Reading an antibody interface on an archaeal AsnC/Lrp-type domain

The target is the transcription regulator AsnC/Lrp ligand binding domain-containing protein, from Archaea, and the chain used here may be only one domain of it. The binder is an antibody Fv, a heavy and a light variable domain. Every structure and every outcome below is computed, not measured, so each statement about binding is a prediction. Residues are numbered sequentially along each chain shown.

Target sequence: MQALVYIRTEPGKALKLLDAVKKVPGVHVAFATTGRFDIVARIEAADLKTLGDAIVSKIQKLPGVKYTETSLIVA

Starting binder, heavy then light: VH: QVQLLESGAVLARPGTSVKISCKASGFSIKYYSIHWVKQRPGQGLEWIGGNDPNNGKIMYDPKFQGRVTITADTSTSTVFMELSSLRSEDTAVYYCARQWATIDMYWGQGTLVTVSS VL: DIQMTQSPSSLSASVGDRVTITCKASQDISDFLSWYQQKPEKAPKSLIYYAENLEDGVPSRFSGSGSGTDYTLTISSLQPEDFATYYCLQDKTDLFTFGGGTKVEIK

Computed backbone of the complex, before any changes:
Amino acid sequence: MQALVYIRTEPGKALKLLDAVKKVPGVHVAFATTGRFDIVARIEAADLKTLGDAIVSKIQKLPGVKYTETSLIVA
Amino acid sequence: QVQLLESGAVLARPGTSVKISCKASGFSIKYYSIHWVKQRPGQGLEWIGGNDPNNGKIMYDPKFQGRVTITADTSTSTVFMELSSLRSEDTAVYYCARQWATIDMYWGQGTLVTVSS
Amino acid sequence: DIQMTQSPSSLSASVGDRVTITCKASQDISDFLSWYQQKPEKAPKSLIYYAENLEDGVPSRFSGSGSGTDYTLTISSLQPEDFATYYCLQDKTDLFTFGGGTKVEIK
């Protein structure tokens, strides 16, 4: 399964955190963006539990991450 | 709870090979890189090599390239490091360590390898 | 690959002293630097990750700072249990590099 994970960072941290996000297991692509969120990543995981427990929860532990939202890709 | 349990101490002769195991529990090795680190008696830490969990690629420090092989058995959650053509300077403690995307570093207890002629 | 120069290689200090240890990278490592403490005959223990973030359970007298190529570990008031060897590690690239280590000894 695939998802888009949207990441809001602390001010000034987005480009540094982008390098760390690109090392995350299952990340296919990641971009720094403007708007409500600072980084968007497309992530592949085996199932919803893995996405939550092994990937998203650990992204939230990266220093400078304030908030994440996850959107499952359905088509 | 996270655990990395390494295999027991090894006494080996020069010119032979040693294979060290590192059994993981409390996490899936599929989502972590596993690294191997050498420390000679009284000396500093030297990185040997590690894997990238995204593509399965294994990188080795050029100093060890050609003598070291890192493998994994996901069915037993065990990572292996084999070092061949042993020499006296290979006498060291060998650590395995896991890492998640540059964070969450956790170390095994180390395996002493003694190479004696 | 990236060279890591750690200094000093050793130092002597008294309990209560402020101790600073530096690591310098041969190129920008973008805060991909961690600090480890190792006591004799023990595995290394993680202190600081991503340049400045304390691992859980690490006393607040430890702090990390720096950016780019220059990074510092500081112990604000040295305690008896802090006599150990300290290492930095860069993991910016796929070829990891440890600093040479700094042995902190009792004066």
């Amino acid at each position: 399964m695939q998802a888009l994970v949207y990441i809001r960072t602390e001010p000034g941290k987005a480009l540094k955190l982008l390098d760390a996000v690109k090392k995350v297991p299952g990340v296919h692509v990641a971009f720094a963006t403007t708007g409500r969120f600072d980084i968007v990543a497309r992530i592949e995981a085996a199932d919803l539990k893995t996405l939550g427990d092994a990937i998203v929860s650990k992204i939230q532990k990266l220093p400078g991450v304030k908030y994440t939202e996850t959107s499952l890709i359905v088509a | 709870q996270v655990q990395l349990l390494e295999s027991g101490a090894v006494l080996a002769r020069p010119g032979t090979s040693v294979k060290i195991s590192c059994k993981a529990s409390g996490f899936s090795i599929k989502y972590y890189s596993i690294h191997w680190v050498k420390q000679r008696p009284g000396q500093g830490l030297e990185w040997i090599g590690g894997n990238d969990p995204n593509n399965g690629k294994i990188m080795y420090d050029p100093k060890f390239q050609g003598r070291v092989t890192i493998t994994a058995d996901t069915s037993t959650s065990t990572v292996f490091m084999e070092l061949s053509s042993l020499r006296s300077e290979d006498t060291a403690v060998y650590y395995c360590a896991r890492q998640w995307a540059t964070i969450d570093m956790y170390w095994g207890q180390g395996t002493l390898v003694t190479v004696s002629s | 690959d990236i060279q890591m120069t750690q200094s000093p290689s050793s130092l002597s200090a008294s309990v209560g002293d402020r101790v600073t240890i530096t690591c310098k990278a041969s190129q920008d490592i973008s805060d991909f630097l961690s600090w480890y403490q190792q006591k004799p005959e023990k595995a290394p223990k993680s202190l600081i990750y991503y340049a400045e973030n304390l691992e859980d359970g690490v006393p607040s007298r430890f702090s990390g700072s720096g950016s780019g190529t220059d990074y510092t570990l500081t112990i604000s008031s040295l305690q008896p249990e802090d006599f150990a060897t300290y290492y930095c590690l860069q993991d910016k690239t796929d070829l990891f590099t440890f600093g040479g280590g700094t042995k902190v000894e009792i004066k």

The site on the target combines two helical stretches with the loops beside them. One helix offers K13, K16, L17, D19, A20 and K23, and the other offers T50, A54, I55, K58 and I59. Loop residues V24, P25, G26, L62 and P63 complete the surface. It is greasy in the middle and rich in lysine, with D19 as its one acid.

In the starting model the heavy chain covers the loop at P25 and the second helix. Heavy W100 lies over V24, P25, I55, K58 and I59, heavy Y31 rests on P25, T50 and A54, and heavy Y32 and D104 both reach K58. The light chain covers the first helix. Light F32 and K92 sit near D19 and K23, light D31 pairs with K16, light E52 pairs with K13, and light Y49, Y50 and N53 meet P63. This starting design is the first incumbent, and each candidate is compared with the incumbent of its moment.

The first candidate carries heavy W100→E/D104→T. W100 has the broad contact just described, plus a hydrogen bond to the backbone of A54, and D104 forms a salt bridge with K58. When the pair is applied, contact with the target should weaken by a large margin, and the incumbent stays. The model does not place either new side chain reliably, so no new contacts can be read. A likely reason is that glutamate lacks tryptophan's large aromatic surface, while threonine has no charge to offer K58.

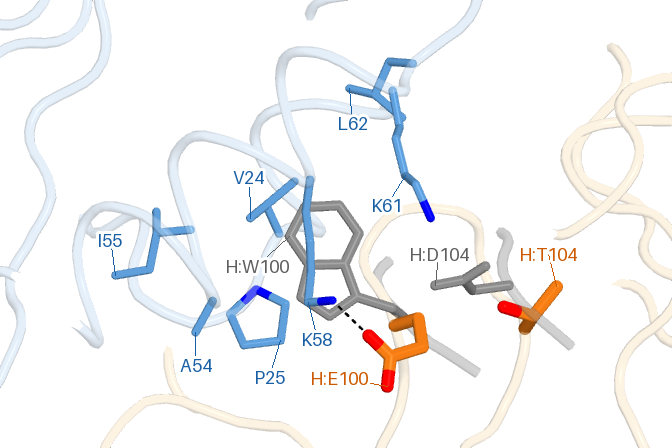
Heavy W100→E/D104→T, with the old side chains in gray, the new ones in orange and target residues V24, P25, A54, I55, K58, K61 and L62 in blue. Each close-up shows one of several predicted models, with close polar atoms joined by dashes; the text counts only contacts that most of the models share.

The next candidate has a single replacement, heavy D52→N, in CDR-H2. D52 makes no steady contact with the target. The replacement yields a binder that, compared to the incumbent, is predicted to grip the target more firmly, and it becomes the new incumbent. N52 makes no steady contact either, so the contacts do not explain the gain. The swap removes a negative charge, but how that would help is not visible here.

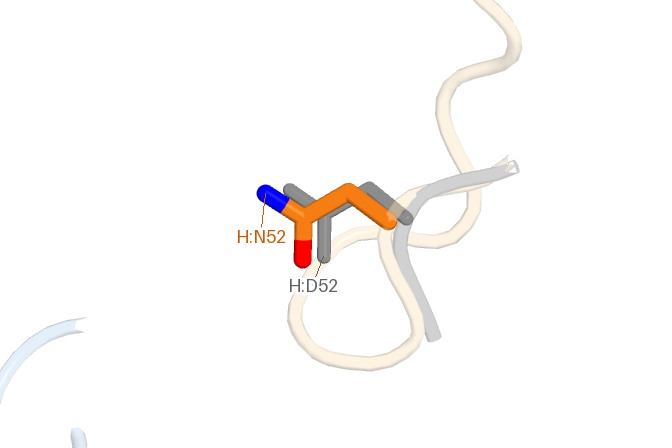
Heavy D52→N, where no target residue is close enough to be drawn.

Now the light chain: S30→R, in CDR-L1. S30 only grazes target D19, which is already paired with light K92. Tagged light S30→R, the binder is now predicted to bind about as readily as before, and the incumbent stays. R30 forms a salt bridge with D19 and a hydrogen bond to the backbone of L15, but K92 loses its own salt bridge with D19. The level result probably reflects one positive partner for D19 being exchanged for another.

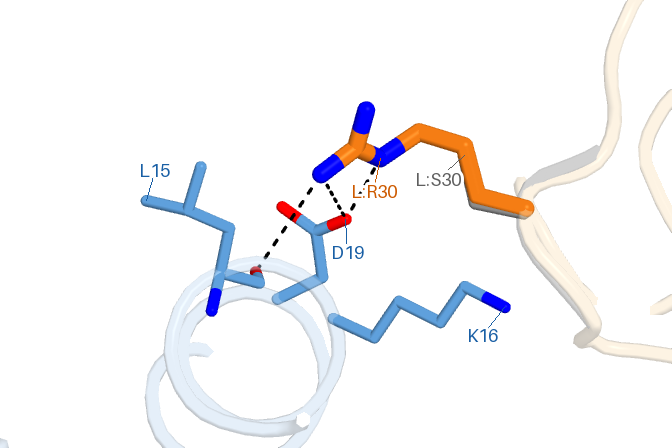
Light S30→R, with target residues L15, K16 and D19.

A triple candidate follows: heavy Y31→H/P53→V with light S30→H. Heavy Y31 lies against P25 and T50, heavy P53 touches P25, and light S30 sits at the edge of D19. With all three applied, contact with the target should weaken greatly, and the incumbent is kept. H31 now meets only A54, V53 has no steady contact, and H30 gains a hydrogen bond to D19. Heavy N54 also loses its bond to the backbone of V24, and light K92 its salt bridge. Thinner cover over P25 is a plausible cause, though the three replacements cannot be separated.

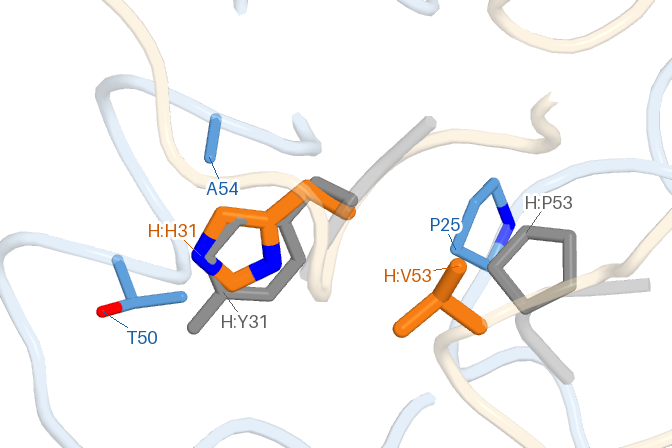
Heavy Y31→H/P53→V, with target residues P25, T50 and A54.

Another triple changes heavy A101→N together with light F32→D/N53→S. Heavy A101 fits against K23 and V24, light F32 covers D19, A20 and K23, and light N53 touches P63. The combination yields a binder predicted to grip the target much less firmly than the incumbent, which stays in place. None of the new side chains has a dependable position in the model. One candidate cause is the aspartate at light 32, which puts a negative charge near target D19 and gives up an aromatic ring.

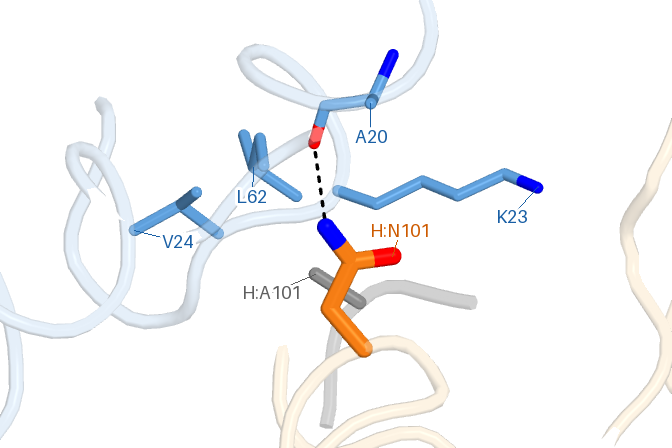
Heavy A101→N, with target residues A20, K23, V24 and L62.

The next set is heavy Y32→N/D104→T with light N53→Y. Heavy Y32 hydrogen-bonds to K58, heavy D104 forms a salt bridge with the same lysine, and light N53 rests on P63. Tagged with these three, the binder is now predicted to bind far less readily, so the incumbent remains. The new side chains are again not placed with confidence. Both of K58's polar partners are altered at once, and threonine cannot supply the lost charge, which may account for much of the drop.

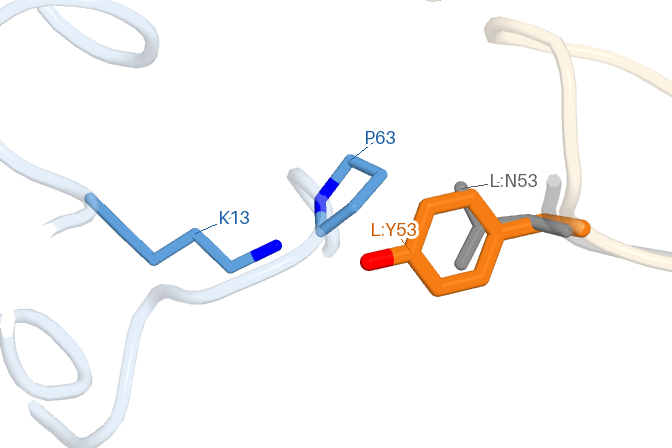
Light N53→Y, with target residues K13 and P63.

Heavy Y31→H/D104→E comes next. Y31 lies on P25 and T50, and D104 holds its salt bridge with K58. When both are applied, contact with the target should weaken sharply, and the incumbent is retained. E104 keeps the salt bridge, but H31 merely brushes P25, T50 and A54, and heavy W100 loses its hydrogen bond to the backbone of A54 and its contact with L62. Since the charge pair survives, the loss more likely comes from poorer packing, although the pair of replacements is not separated.

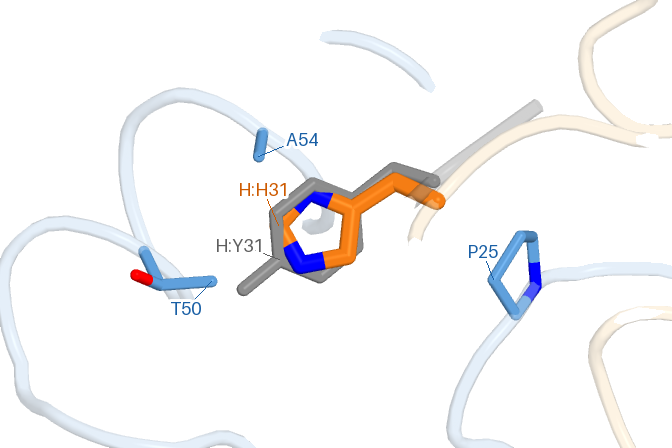
Heavy Y31→H, with target residues P25, T50 and A54.

Back on the light chain, a candidate carries S30→K/T93→I. S30 grazes D19, and T93, in CDR-L3, comes only marginally near K23. The two replacements yield a binder that is predicted to grip the target less firmly than the incumbent, which stays. K30 forms a salt bridge with D19, K92 loses its own, and I93 has no steady contact. As with arginine at this position, one salt bridge replaces another. Why the result is now worse, not level, the contacts do not settle.

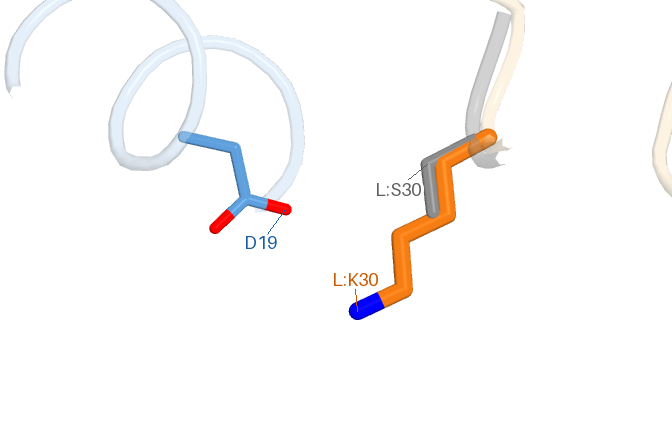
Light S30→K, with target residue D19.

Light K92→T stands alone. The K92 side chain forms a salt bridge with D19, while its backbone hydrogen-bonds to K23. Tagged light K92→T, the binder is now predicted to bind much less readily, and the incumbent holds. The backbone bond to K23 persists and the salt bridge is gone. As this is a single replacement, the drop belongs to the side chain, and the lost charge pairing with D19 is the natural suspect.

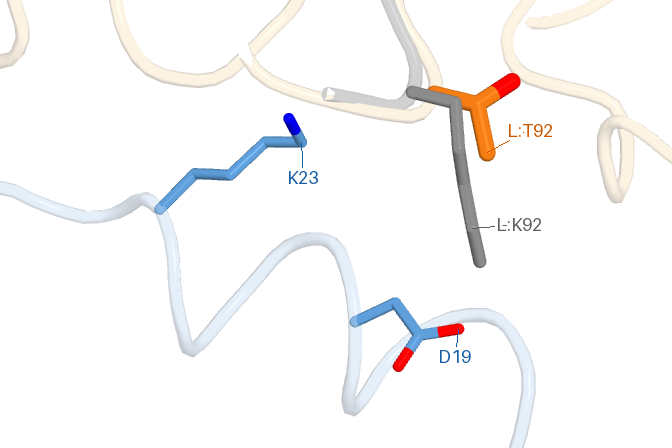
Light K92→T, with target residues D19 and K23.

The next candidate changes the same position differently, along with a neighbor: light F32→Q/K92→Y. F32 covers D19, A20 and K23, and K92 has the two contacts just described. With both applied, contact with the target should strengthen, and this design becomes the new incumbent. Q32 hydrogen-bonds to K23, Y92 lies against D19 and keeps the backbone bond to K23, and light S30 gains a hydrogen bond to D19. A tyrosine ring can apparently stand in for the lost charge pair by making broad contact, though the two replacements share the credit.

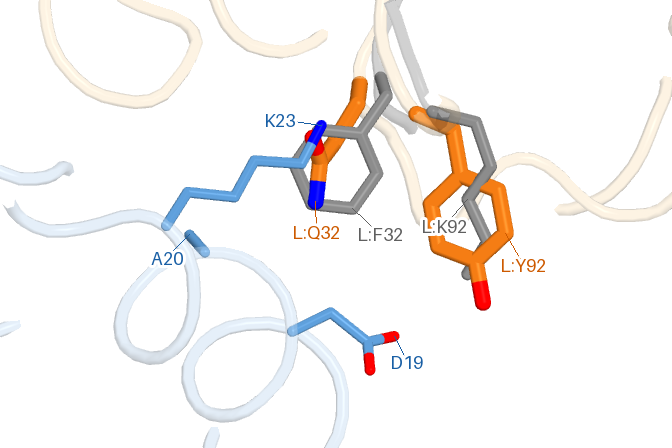
Light F32→Q/K92→Y, with target residues D19, A20 and K23.

A triple then combines heavy S28→N with light Y50→F/F96→W. Heavy S28 and light F96 have no steady contact with the target. Light Y50 hydrogen-bonds to the backbone of K16 and touches P63. The set yields a binder predicted to grip the target more firmly than the incumbent, and it takes over that role. F50 gives up the hydrogen bond but now packs against K16, L17, A20 and P63, while N28 and W96 still touch nothing steadily. The wider nonpolar contact of F50 is the visible gain, but a contribution from the other two cannot be excluded.

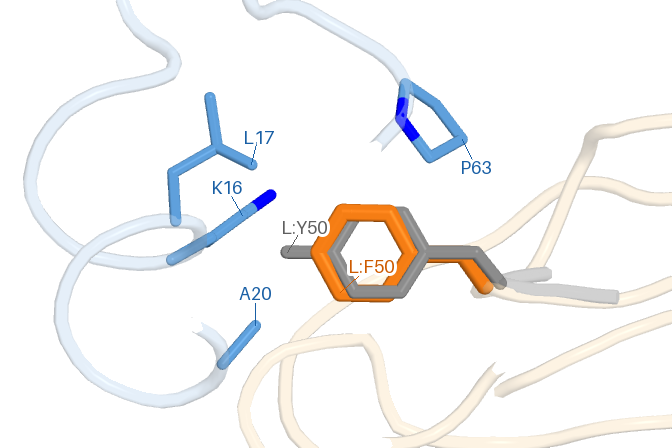
Light Y50→F, with target residues K16, L17, A20 and P63.

Next comes heavy Y31→S with light Y92→K, which restores the starting residue at light 92. Heavy Y31 covers P25, T50 and A54, and light Y92 lies against D19. Tagged with this pair, the binder is now predicted to bind far less readily, and the incumbent stays. K92 recovers its salt bridge with D19 but not the backbone bond to K23, and S31 barely reaches P25. Heavy W100 loses L62, and light F50 loses K16. Serine is too small to replace the tyrosine ring, which may explain part of the loss.

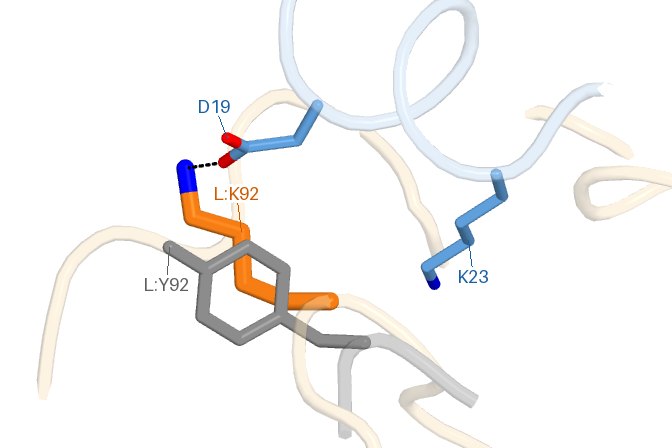
Light Y92→K, with target residues D19 and K23.

Heavy Y32→L is then joined by light S30→R/Y49→D. Heavy Y32 hydrogen-bonds to K58, light S30 now hydrogen-bonds to D19, and light Y49, a framework residue, rests on P63. When all three are applied, contact with the target should weaken greatly, and the incumbent is kept. L32 has no steady contact, D49 hardly meets P63, and R30 pairs with D19. Heavy F27 picks up A54. Leucine cannot hydrogen-bond to K58 through its side chain, and that is one likely cost among the three.

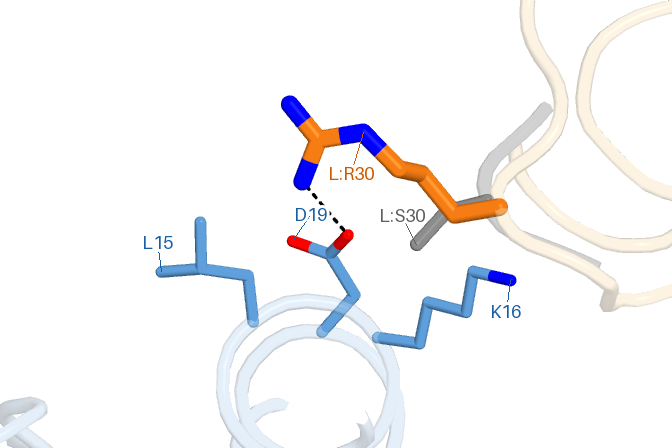
Light S30→R, with target residues L15, K16 and D19.

The following candidate has heavy A101→S/D104→G with light N53→H. Heavy A101 fits against K23 and V24, heavy D104 pairs with K58, and light N53 touches P63. Together they yield a binder predicted to grip the target less firmly than the incumbent, which remains. S101 keeps its packing and adds a hydrogen bond to the backbone of A20, H53 still touches P63, and light D91 gains a salt bridge with K23. G104, however, has no steady contact. Losing the charge pair with K58 probably outweighs the gains.

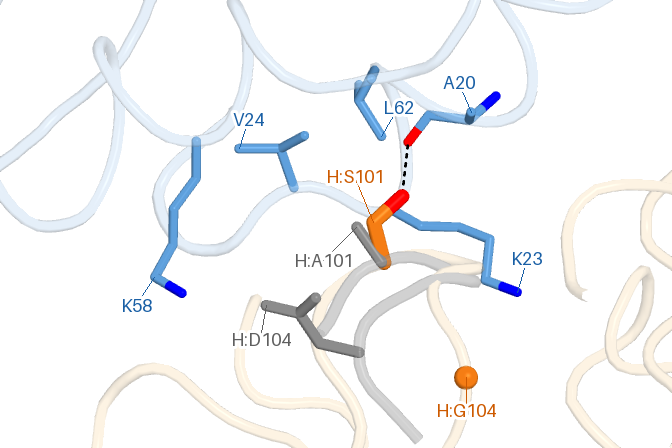
Heavy A101→S/D104→G, with target residues A20, K23, V24, K58 and L62.

Another triple reads heavy Y32→F with light E52→G/Y92→H. Heavy Y32 hydrogen-bonds to K58, light E52 forms a salt bridge with K13, and light Y92 meets D19 and K23. Tagged with all three, the binder is now predicted to bind far less readily, and the incumbent stays. H92 keeps both kinds of contact, but F32 only skims K58 and G52 reaches nothing. The likelier cause is therefore the loss of two polar links to lysines, although no single replacement is isolated.

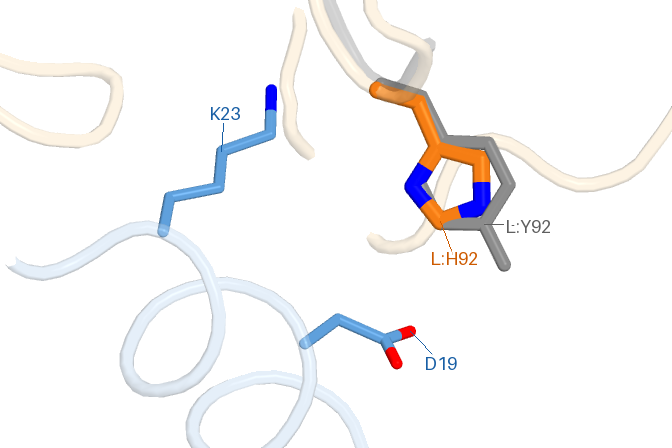
Light Y92→H, with target residues D19 and K23.

Light Q32→I is a single replacement. Q32 hydrogen-bonds to K23. With isoleucine there, contact with the target should weaken, and the incumbent is retained. I32 packs against D19 but has no hydrogen bond to K23. Heavy Y32 also loses its bond to K58, and light F50 its contact with K16. A greasy side chain beside charged D19 and K23 seems a poorer match than a polar one.

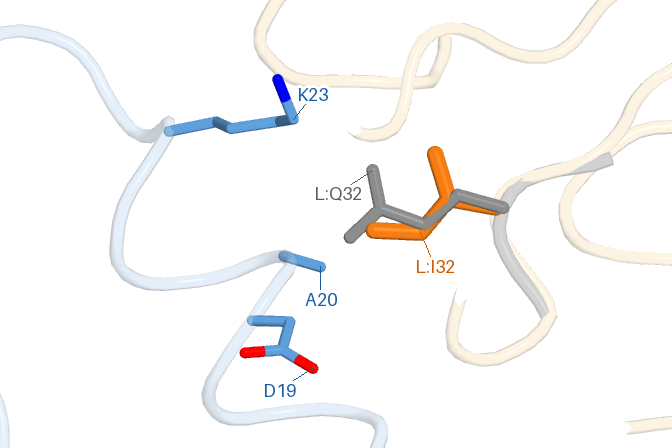
Light Q32→I, with target residues D19, A20 and K23.

Light Y92→A is also a single replacement, at the position where Y92 lies against D19 and its backbone bonds to K23. It yields a binder predicted to grip the target less firmly than the incumbent, which stays. A92 has only a faint touch on K23, and both earlier contacts are gone. Alanine is probably too small to cover D19.

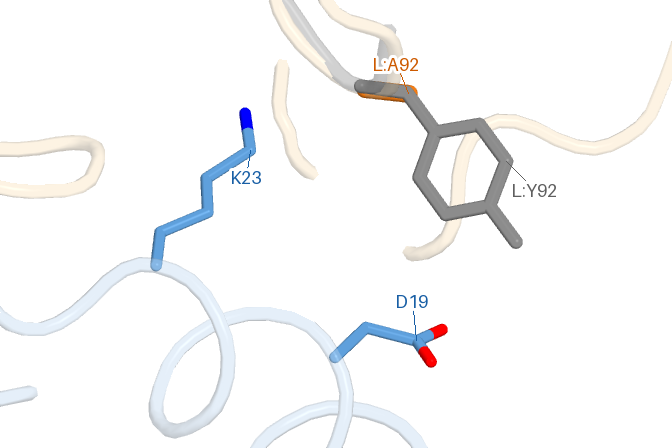
Light Y92→A, with target residues D19 and K23.

The overall best is thus the design that took its final form with heavy S28→N and light Y50→F/F96→W, on top of heavy D52→N and light F32→Q/K92→Y. It is predicted to bind far better than the starting design.

Best design, heavy then light: VH: QVQLLESGAVLARPGTSVKISCKASGFNIKYYSIHWVKQRPGQGLEWIGGNNPNNGKIMYDPKFQGRVTITADTSTSTVFMELSSLRSEDTAVYYCARQWATIDMYWGQGTLVTVSS VL: DIQMTQSPSSLSASVGDRVTITCKASQDISDQLSWYQQKPEKAPKSLIYFAENLEDGVPSRFSGSGSGTDYTLTISSLQPEDFATYYCLQDYTDLWTFGGGTKVEIK

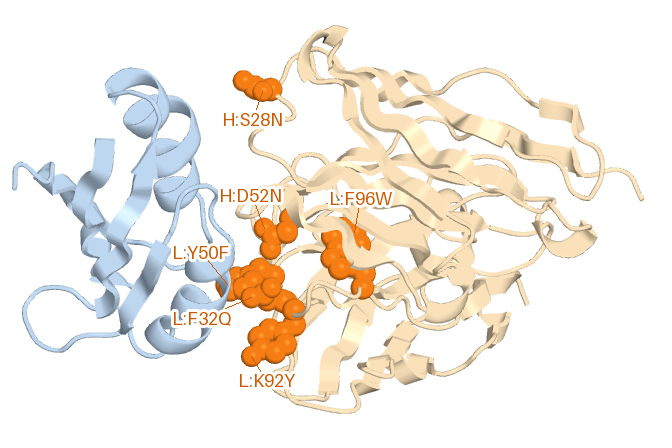
The whole final complex, with the target in pale blue, the binder in pale orange and the side chains that differ from the start as orange spheres.

What does this target want from a binder? On the heavy side, the predictions favor large aromatics over the loop and second helix. W100 spans V24, P25, K58, I59 and L62, and Y31 covers P25, T50 and A54. Histidine or serine at 31 always accompanies a large predicted loss, though never alone. K58 wants polar partners: tyrosine at 32 and aspartate at 104. Asparagine, leucine and phenylalanine at 32 all sit in much weaker candidates, as does glutamate at 104 even with its salt bridge intact. A101 is best left small.

On the light side, position 92 needs a side chain that engages D19. Lysine does so by charge and tyrosine by contact, while threonine and alanine, each tested alone, fall short. Position 32 favors glutamine, which reaches K23, over isoleucine. Phenylalanine at 50 suits the greasy patch around L17, A20 and P63, with the caveat that it arrived in company. Acids at light 31 and 52 answer K16 and K13. Adding a positive charge at light 30 wins no predicted gain, since D19 already has a partner.

The things to avoid are shrinking the aromatics, leaving K58 without its partners, and counting a new salt bridge as profit when an old one is lost. The benefit of heavy D52→N is a useful reminder that contacts alone do not explain every prediction.